Mutational analysis of a minibinder against ester cyclase

Target, ester cyclase: MNPGLHPSKVTAQFEPLIAAFPDWHWEIRNLTIEGDYLALHLRVTGTHRGTFQGVEPTGCRVTTSQFTLYHLVDGKFADVWDLVDTNSVIEQIEQGKAVL

Starting binder: GPLELAKLRARKFAAFYRMLGDELEAHENRLREAYRRAGGGSPTLKYKTRMAKLFKEAARQSEADAVAELRRVIEAMRRAQ

A model of the two together, with the target as the first chain:
Amino acid sequence: MNPGLHPSKVTAQFEPLIAAFPDWHWEIRNLTIEGDYLALHLRVTGTHRGTFQGVEPTGCRVTTSQFTLYHLVDGKFADVWDLVDTNSVIEQIEQGKAVL
Amino acid sequence: GPLELAKLRARKFAAFYRMLGDELEAHENRLREAYRRAGGGSPTLKYKTRMAKLFKEAARQSEADAVAELRRVIEAMRRAQ
């Protein structure tokens, strides 16, 4: 009945991150399942190779955290909530910019 | 270019979804083994199996979306000749 979210919509917000950090990599730190919900704590890493939020490439390597909650019903993405600590990413690339 | 970026995104998203599918299967296997060691019955873990299948299908869809986008870009380049 409800078609759910298309997988491309689930990942769409990360497109600018992959463009700026082509080696963007997700590592699962914690995984928790309760009923129809999947909660993830992810460590994410990348090298700053493209403009991100107005900051020109610095070559800095960044590490930050992502939390994602999936609501999965009837084999479909009913909802997704993502939080990437991009303030930390900006702080790291701005510090690398100042050193350069 | 735009073709290489589309391929990169598809590879990253497919790998991400497959990682989740594989981890959910591994998580289920660990739970089954823990219950077996404790001498208890095996619980029904069908929800985790359905979650793993969903993420593996999402990986395949991400690859299919990339192929479709590449075909569209190639066709546009051919028309511009």

Every structure and outcome described here is computed, and none rests on a binding measurement.

1. The mutation F16V, in the binder's first helix, is predicted to be highly advantageous and gives the new running best. Phe16 lies against target Trp26 and Leu42, whereas valine reaches only Trp26. Other contacts rearrange: binder Tyr17, for example, trades target Thr11 for Tyr70. The helix may settle differently, but the contacts do not explain so large a gain.

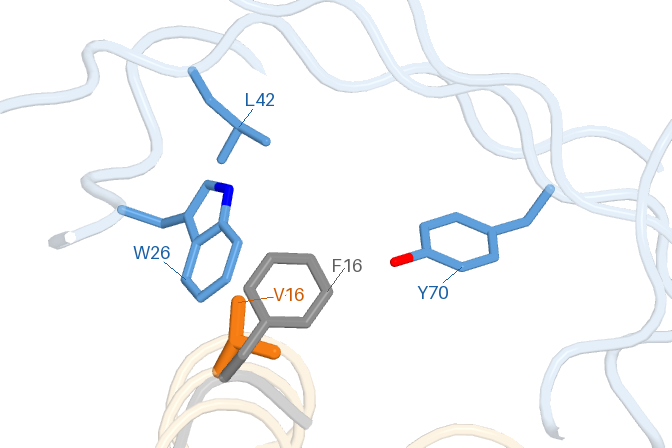
F16V near target Trp26, Leu42 and Tyr70, with the old side chain gray, the new one orange and target residues blue. These views use one predicted model apiece and draw its polar contacts as dashes; some don't hold up in repeat predictions, and the text doesn't count them.

2. With L8F, R9Q, Y17W and A58G, the variant ranks far worse and is discarded. No reliable pose emerges. In the running best, binder Leu8 touches target Ile18 and Pro22, Arg9 forms a salt bridge with target Glu15, and binder Tyr17 and Ala58 both meet target Phe77. The loss cannot be assigned to one mutation.

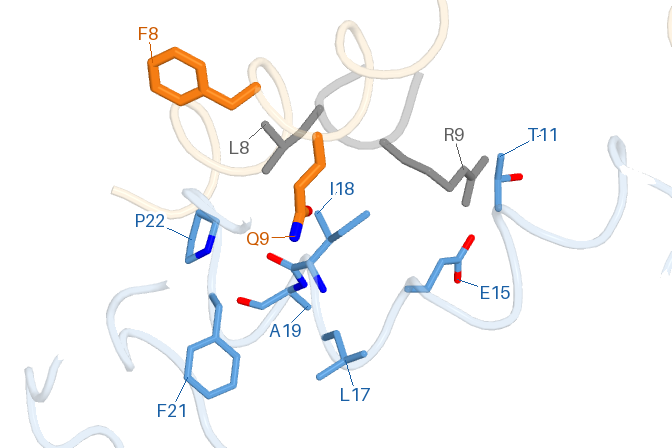
R9Q and L8F, overlaid on the earlier design's pose, near target Glu15, Ile18 and Pro22.

3. Combining L8W, R9L, K12N and F55W weakens the modelled interaction, so the running best stands. Binder Trp8 and Trp55 add hydrogen bonds to the target backbone, at Pro22 and Gly35 respectively. However, Leu9 cannot form the salt bridge, and the short Asn12 loses the lysine's bonds to the backbone of target Pro22 and Trp24. These losses may outweigh the additions.

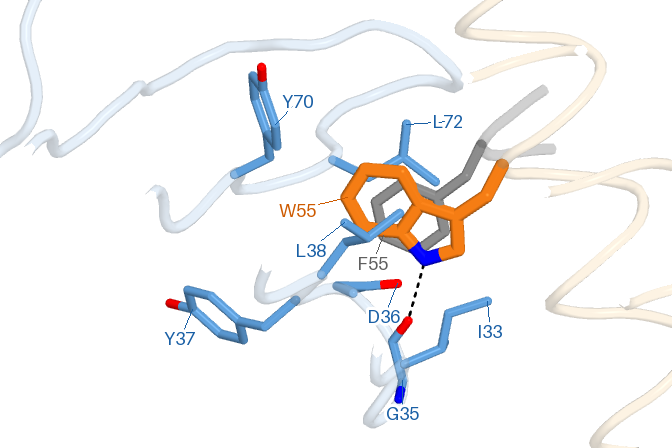
F55W among target Ile33, Gly35, Asp36, Tyr37, Leu38, Tyr70 and Leu72.

4. K12R alone is predicted to be severely damaging and is dropped. Binder Lys12 hydrogen-bonds to the backbone of target Pro22 and Trp24 and rests against Asp23. Arginine only grazes Pro22, the pose shifts, and binder Leu8 loses its contacts. Since the charge is unchanged, this loop probably requires lysine's particular reach and compact amino group.

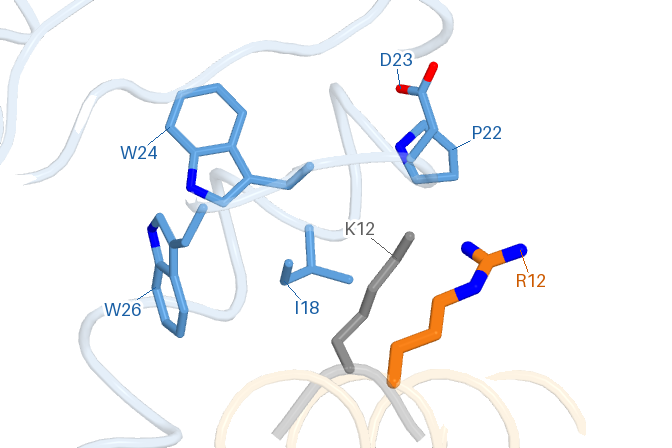
K12R beside target Pro22, Asp23 and Trp24.

5. The variant carrying V16Y, M51Q, F55H and A68E ranks better and becomes the running best. Binder Tyr16 spans target Trp26, Leu42 and Tyr70, hydrogen-bonding to the last. In the second helix, where Met51 merely rested on target Asp36, Gln51 hydrogen-bonds to that residue and to the Gly35 backbone. Binder His55 keeps the phenylalanine's contacts except target Phe77, and position 68 makes no lasting contact before or after. Better polar pairing may contribute, although no mutation is isolated.

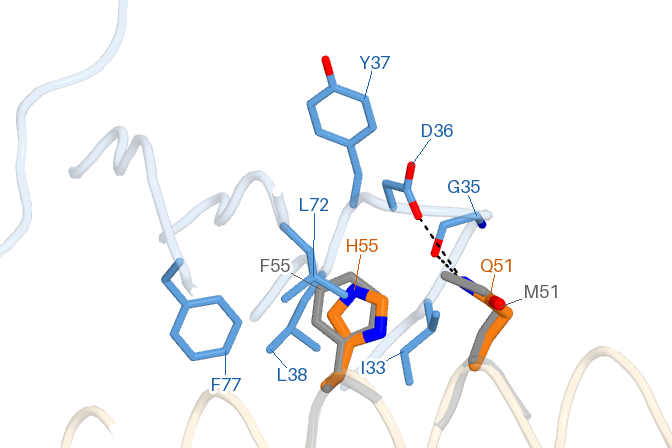
F55H and M51Q near target Ile33, Gly35, Asp36, Leu38 and Leu72.

6. A52S is predicted to be harmless, without displacing the running best. Alanine and serine alike only brush target Ile33, so the added hydroxyl appears to have little to act on.

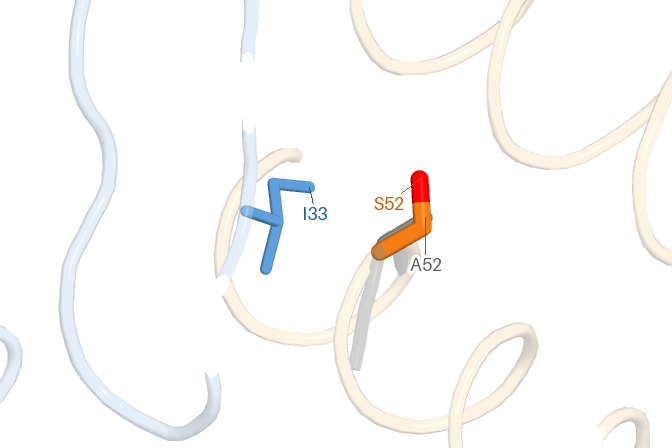
A52S beside target Ile33.

7. The modelled interaction gets weaker with M19W, which is not kept. Tryptophan retains the methionine's contacts with target Trp26 and Ile28 and adds Glu27, but binder Phe13, Tyr16 and Leu20 lose target Trp26, Leu42 and Phe77 respectively. The rigid ring may disturb neighbouring packing that a flexible methionine accommodates.

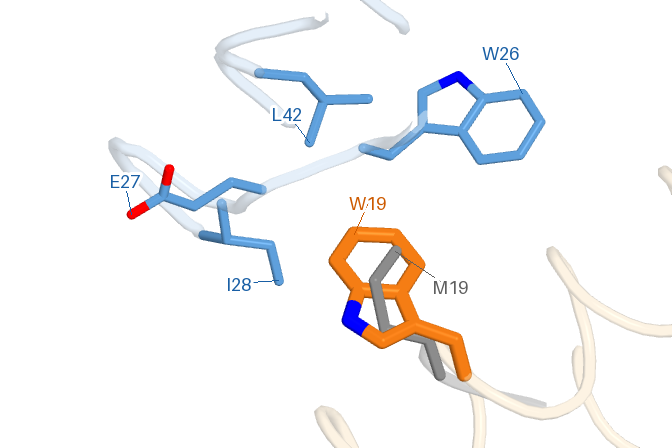
M19W against target Trp26, Glu27 and Ile28.

8. F13L leaves the ranking essentially unchanged, and the phenylalanine stays. Of its three target partners, Thr11, Phe14 and Trp26, leucine keeps only Phe14, while binder Lys12 picks up Trp26. An aromatic ring seems optional here.

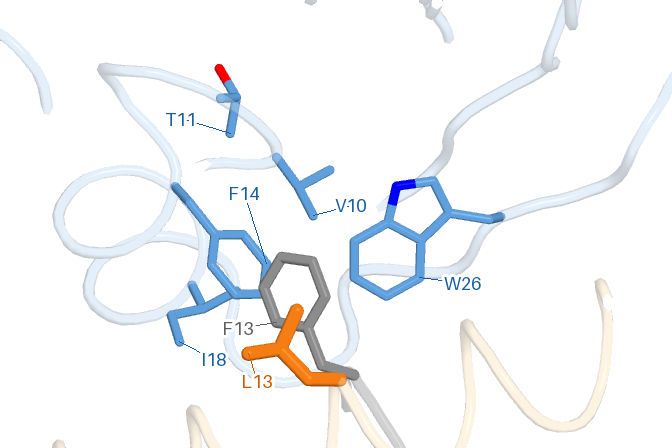
F13L near target Thr11, Phe14 and Trp26.

9. R9V is predicted to be tolerated, with no gain over the running best. Valine gives up the salt bridge to target Glu15 and the contacts with Thr11 and Ala12, but sits against Glu15 and Ile18. The ion pair thus appears dispensable, and its loss is a less likely explanation for variants 2 and 3.

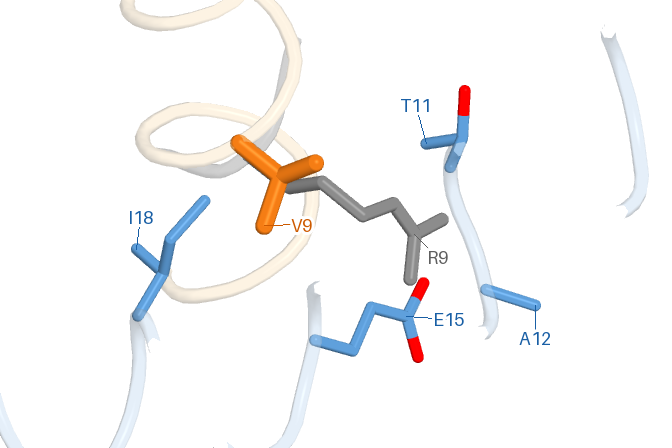
R9V near target Thr11, Ala12, Glu15 and Ile18.

10. Together, F13E, Q51R, H55F and S62R are predicted to be neutral and are not carried forward. Binder Glu13 replaces ring packing with a hydrogen bond to target Thr11. Arg51 keeps the bond to target Gly35 and forms a salt bridge with Asp36, while binder Phe55 and Arg62 engage target Phe77. These additions may be offset as binder Tyr16 loses its packing on target Leu42 and Tyr70.

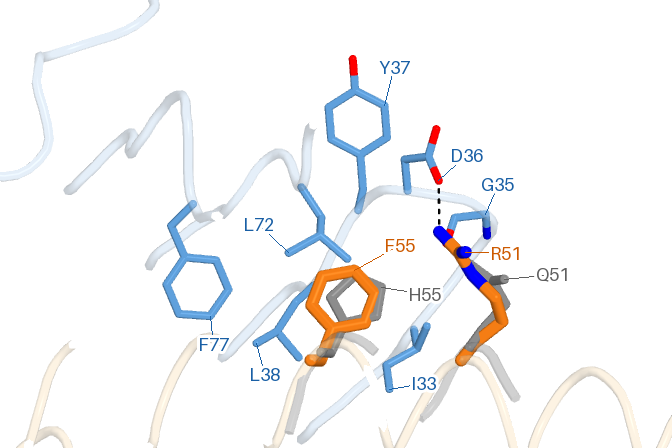
H55F and Q51R near target Gly35, Asp36, Leu38 and Phe77.

11. With E23Q the modelled interaction is about as strong as before, and the running best holds. Binder Glu23 lies against target Ile28 and Leu31, and glutamine keeps only Ile28. Neither partner is charged, which may explain why removing the charge matters little.

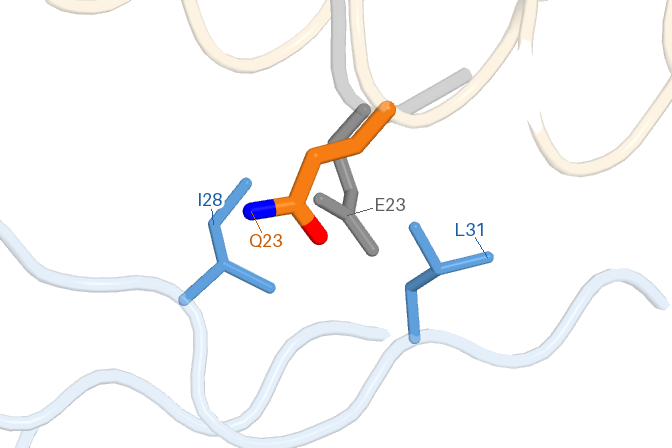
E23Q beside target Ile28 and Leu31.

12. The combination of R9F, L20V, Q51V and A59R is predicted to be very harmful and is set aside. Binder Leu20 sits among target Leu38, Leu40, Tyr70 and Phe77, whereas the shorter valine scarcely reaches the surface. Binder Val51 cannot hydrogen-bond to target Gly35 or Asp36, Arg59 loses the alanine's contact with target Phe77, and Phe9 lacks the salt bridge. The pose shifts, plausibly because both helices lose support at once.

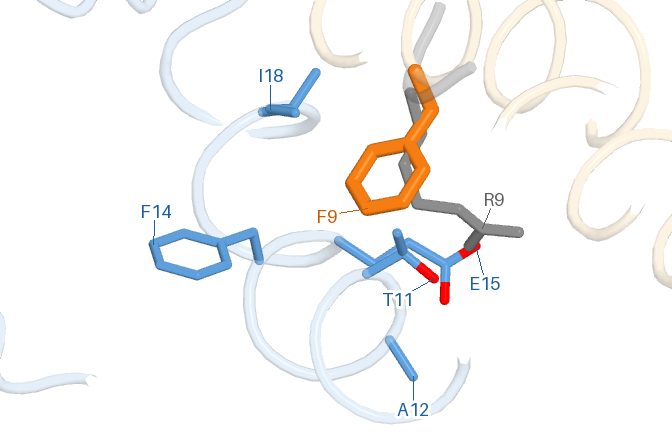
R9F near target Thr11, Ala12, Glu15 and Ile18.

13. H27Y ranks about level with the running best and is not adopted. Tyrosine keeps the histidine's contact with target Leu31 and adds Ile33, but extra coverage at this end of the interface seems to bring little.

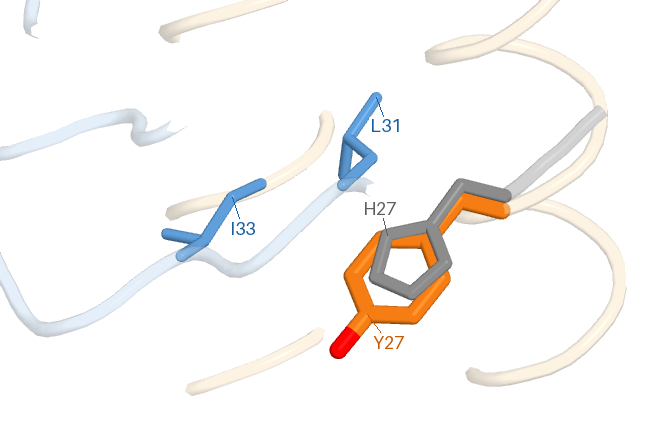
H27Y beside target Leu31 and Ile33.

14. L24K makes the modelled interaction far weaker and is rejected. Binder Leu24 lies against target Leu31 and Leu38, and with lysine no dependable pose is found. The likely cause is the cost of burying a charge against these hydrophobic strand residues.

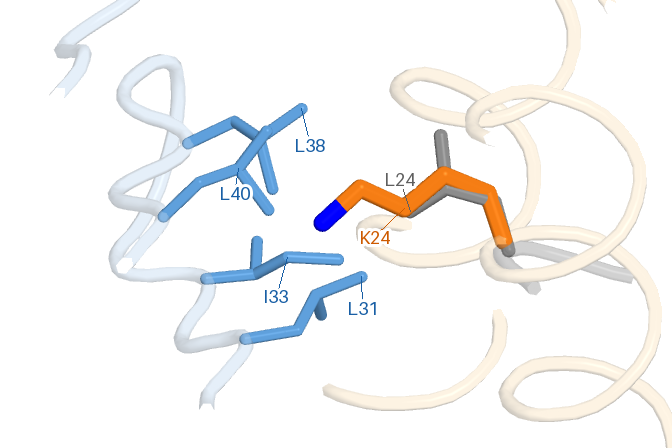
L24K, overlaid on the earlier design's pose, near target Leu31, Ile33, Leu38 and Leu40.

15. F13W, L20I, E23S and H27Q are jointly predicted to be tolerated, leaving the running best in place. Binder Trp13 keeps the phenylalanine's partners, while Ser23 and Gln27 make only glancing contact. Ile20 keeps target Leu40 and gains Ile28, though it loses Leu38, Tyr70 and Phe77. Unlike the valine of variant 12, it remains packed, perhaps owing to its extra carbon.

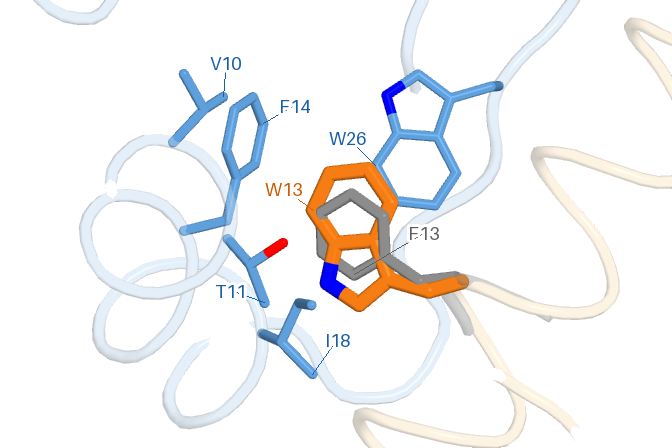
F13W near target Thr11, Phe14 and Trp26.

16. The variant with H27F, Q51I, A52D and L54A ranks far worse and is abandoned. It yields no trustworthy pose, so any explanation is tentative. Isoleucine cannot supply binder Gln51's hydrogen bonds, and Asp52 could bring a charge near target Ile33. Binder His27 previously touched target Leu31, and Leu54 only skimmed target Leu72.

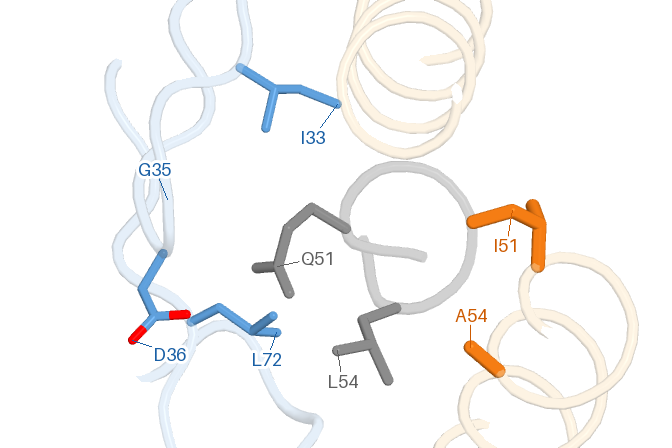
Q51I and L54A, overlaid on the earlier design's pose, near target Gly35, Asp36 and Leu72.

17. F13M, R36E, H55F and S62R produce no appreciable predicted change and are not retained. As in variant 10, binder Phe55 reaches target Phe77 and Arg62 bonds to its backbone, although binder Leu20 now loses that residue. Met13 keeps target Phe14 and Trp26, and binder position 36 makes no persistent contact with either charge. The added contacts on Phe77 again bring no net benefit.

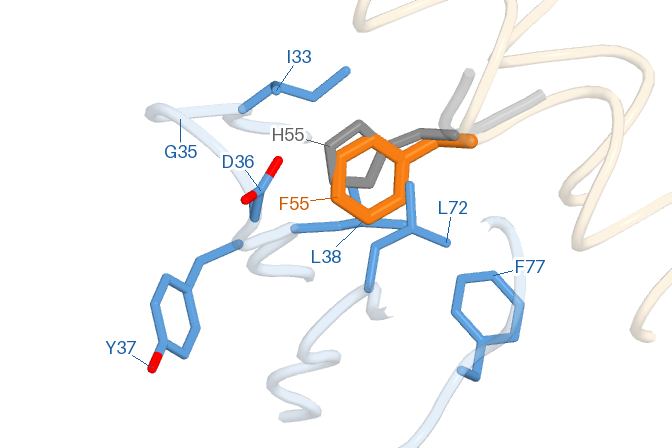
H55F among target Ile33, Asp36, Tyr37, Leu38, Leu72 and Phe77.

18. Y16F is predicted to be harmless, and the running best keeps its tyrosine. Phenylalanine still meets target Trp26 and Leu42 but loses the packing and hydrogen bond with Tyr70, so that bond seems inessential. Because phenylalanine is accepted here, simple excess bulk is a doubtful explanation for the result of variant 1.

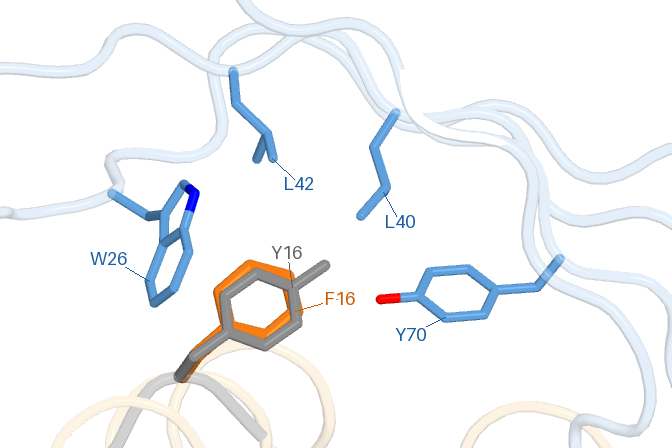
Y16F near target Trp26, Leu42 and Tyr70.

The best design overall is variant 5, which carries F16Y, M51Q, F55H and A68E relative to the start. It ranks far better than the starting binder, and its interface is predicted with confidence.

Final binder: GPLELAKLRARKFAAYYRMLGDELEAHENRLREAYRRAGGGSPTLKYKTRQAKLHKEAARQSEADAVEELRRVIEAMRRAQ

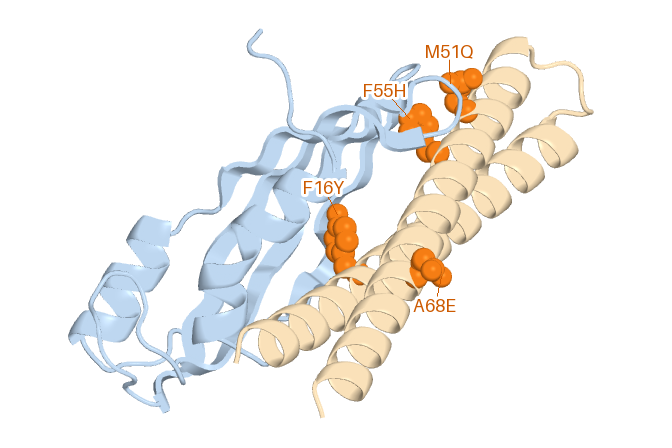
The final complex, with the target pale blue, the binder pale orange and side chains that differ from the start as orange spheres.

Against this target, the predictions favor a first helix that covers the hydrophobic strand residues and is anchored at the Pro22 to Trp24 loop. The clearest preferences in the binder are lysine at 12 for that loop's backbone, leucine at 24 for target Leu31 and Leu38, and methionine over tryptophan at 19 for target Trp26 and Ile28. Binder position 16 accepts tyrosine or phenylalanine against target Trp26, with valine favored over phenylalanine in the starting background. Evidence from combined mutations suggests leucine or isoleucine at 20 and, in the second helix, a hydrogen-bond donor such as glutamine or arginine at 51 for target Gly35 and Asp36, with histidine or phenylalanine at 55 over target Ile33, Leu38 and Leu72.

Binder positions 9, 13, 23 and 27 are more permissive, and added contacts alone do not reliably strengthen predicted binding. The predictions argue against arginine at 12, a charged lysine at 24 and tryptophan at 19, and less certainly against valine at 20 and branched hydrophobic residues at 51.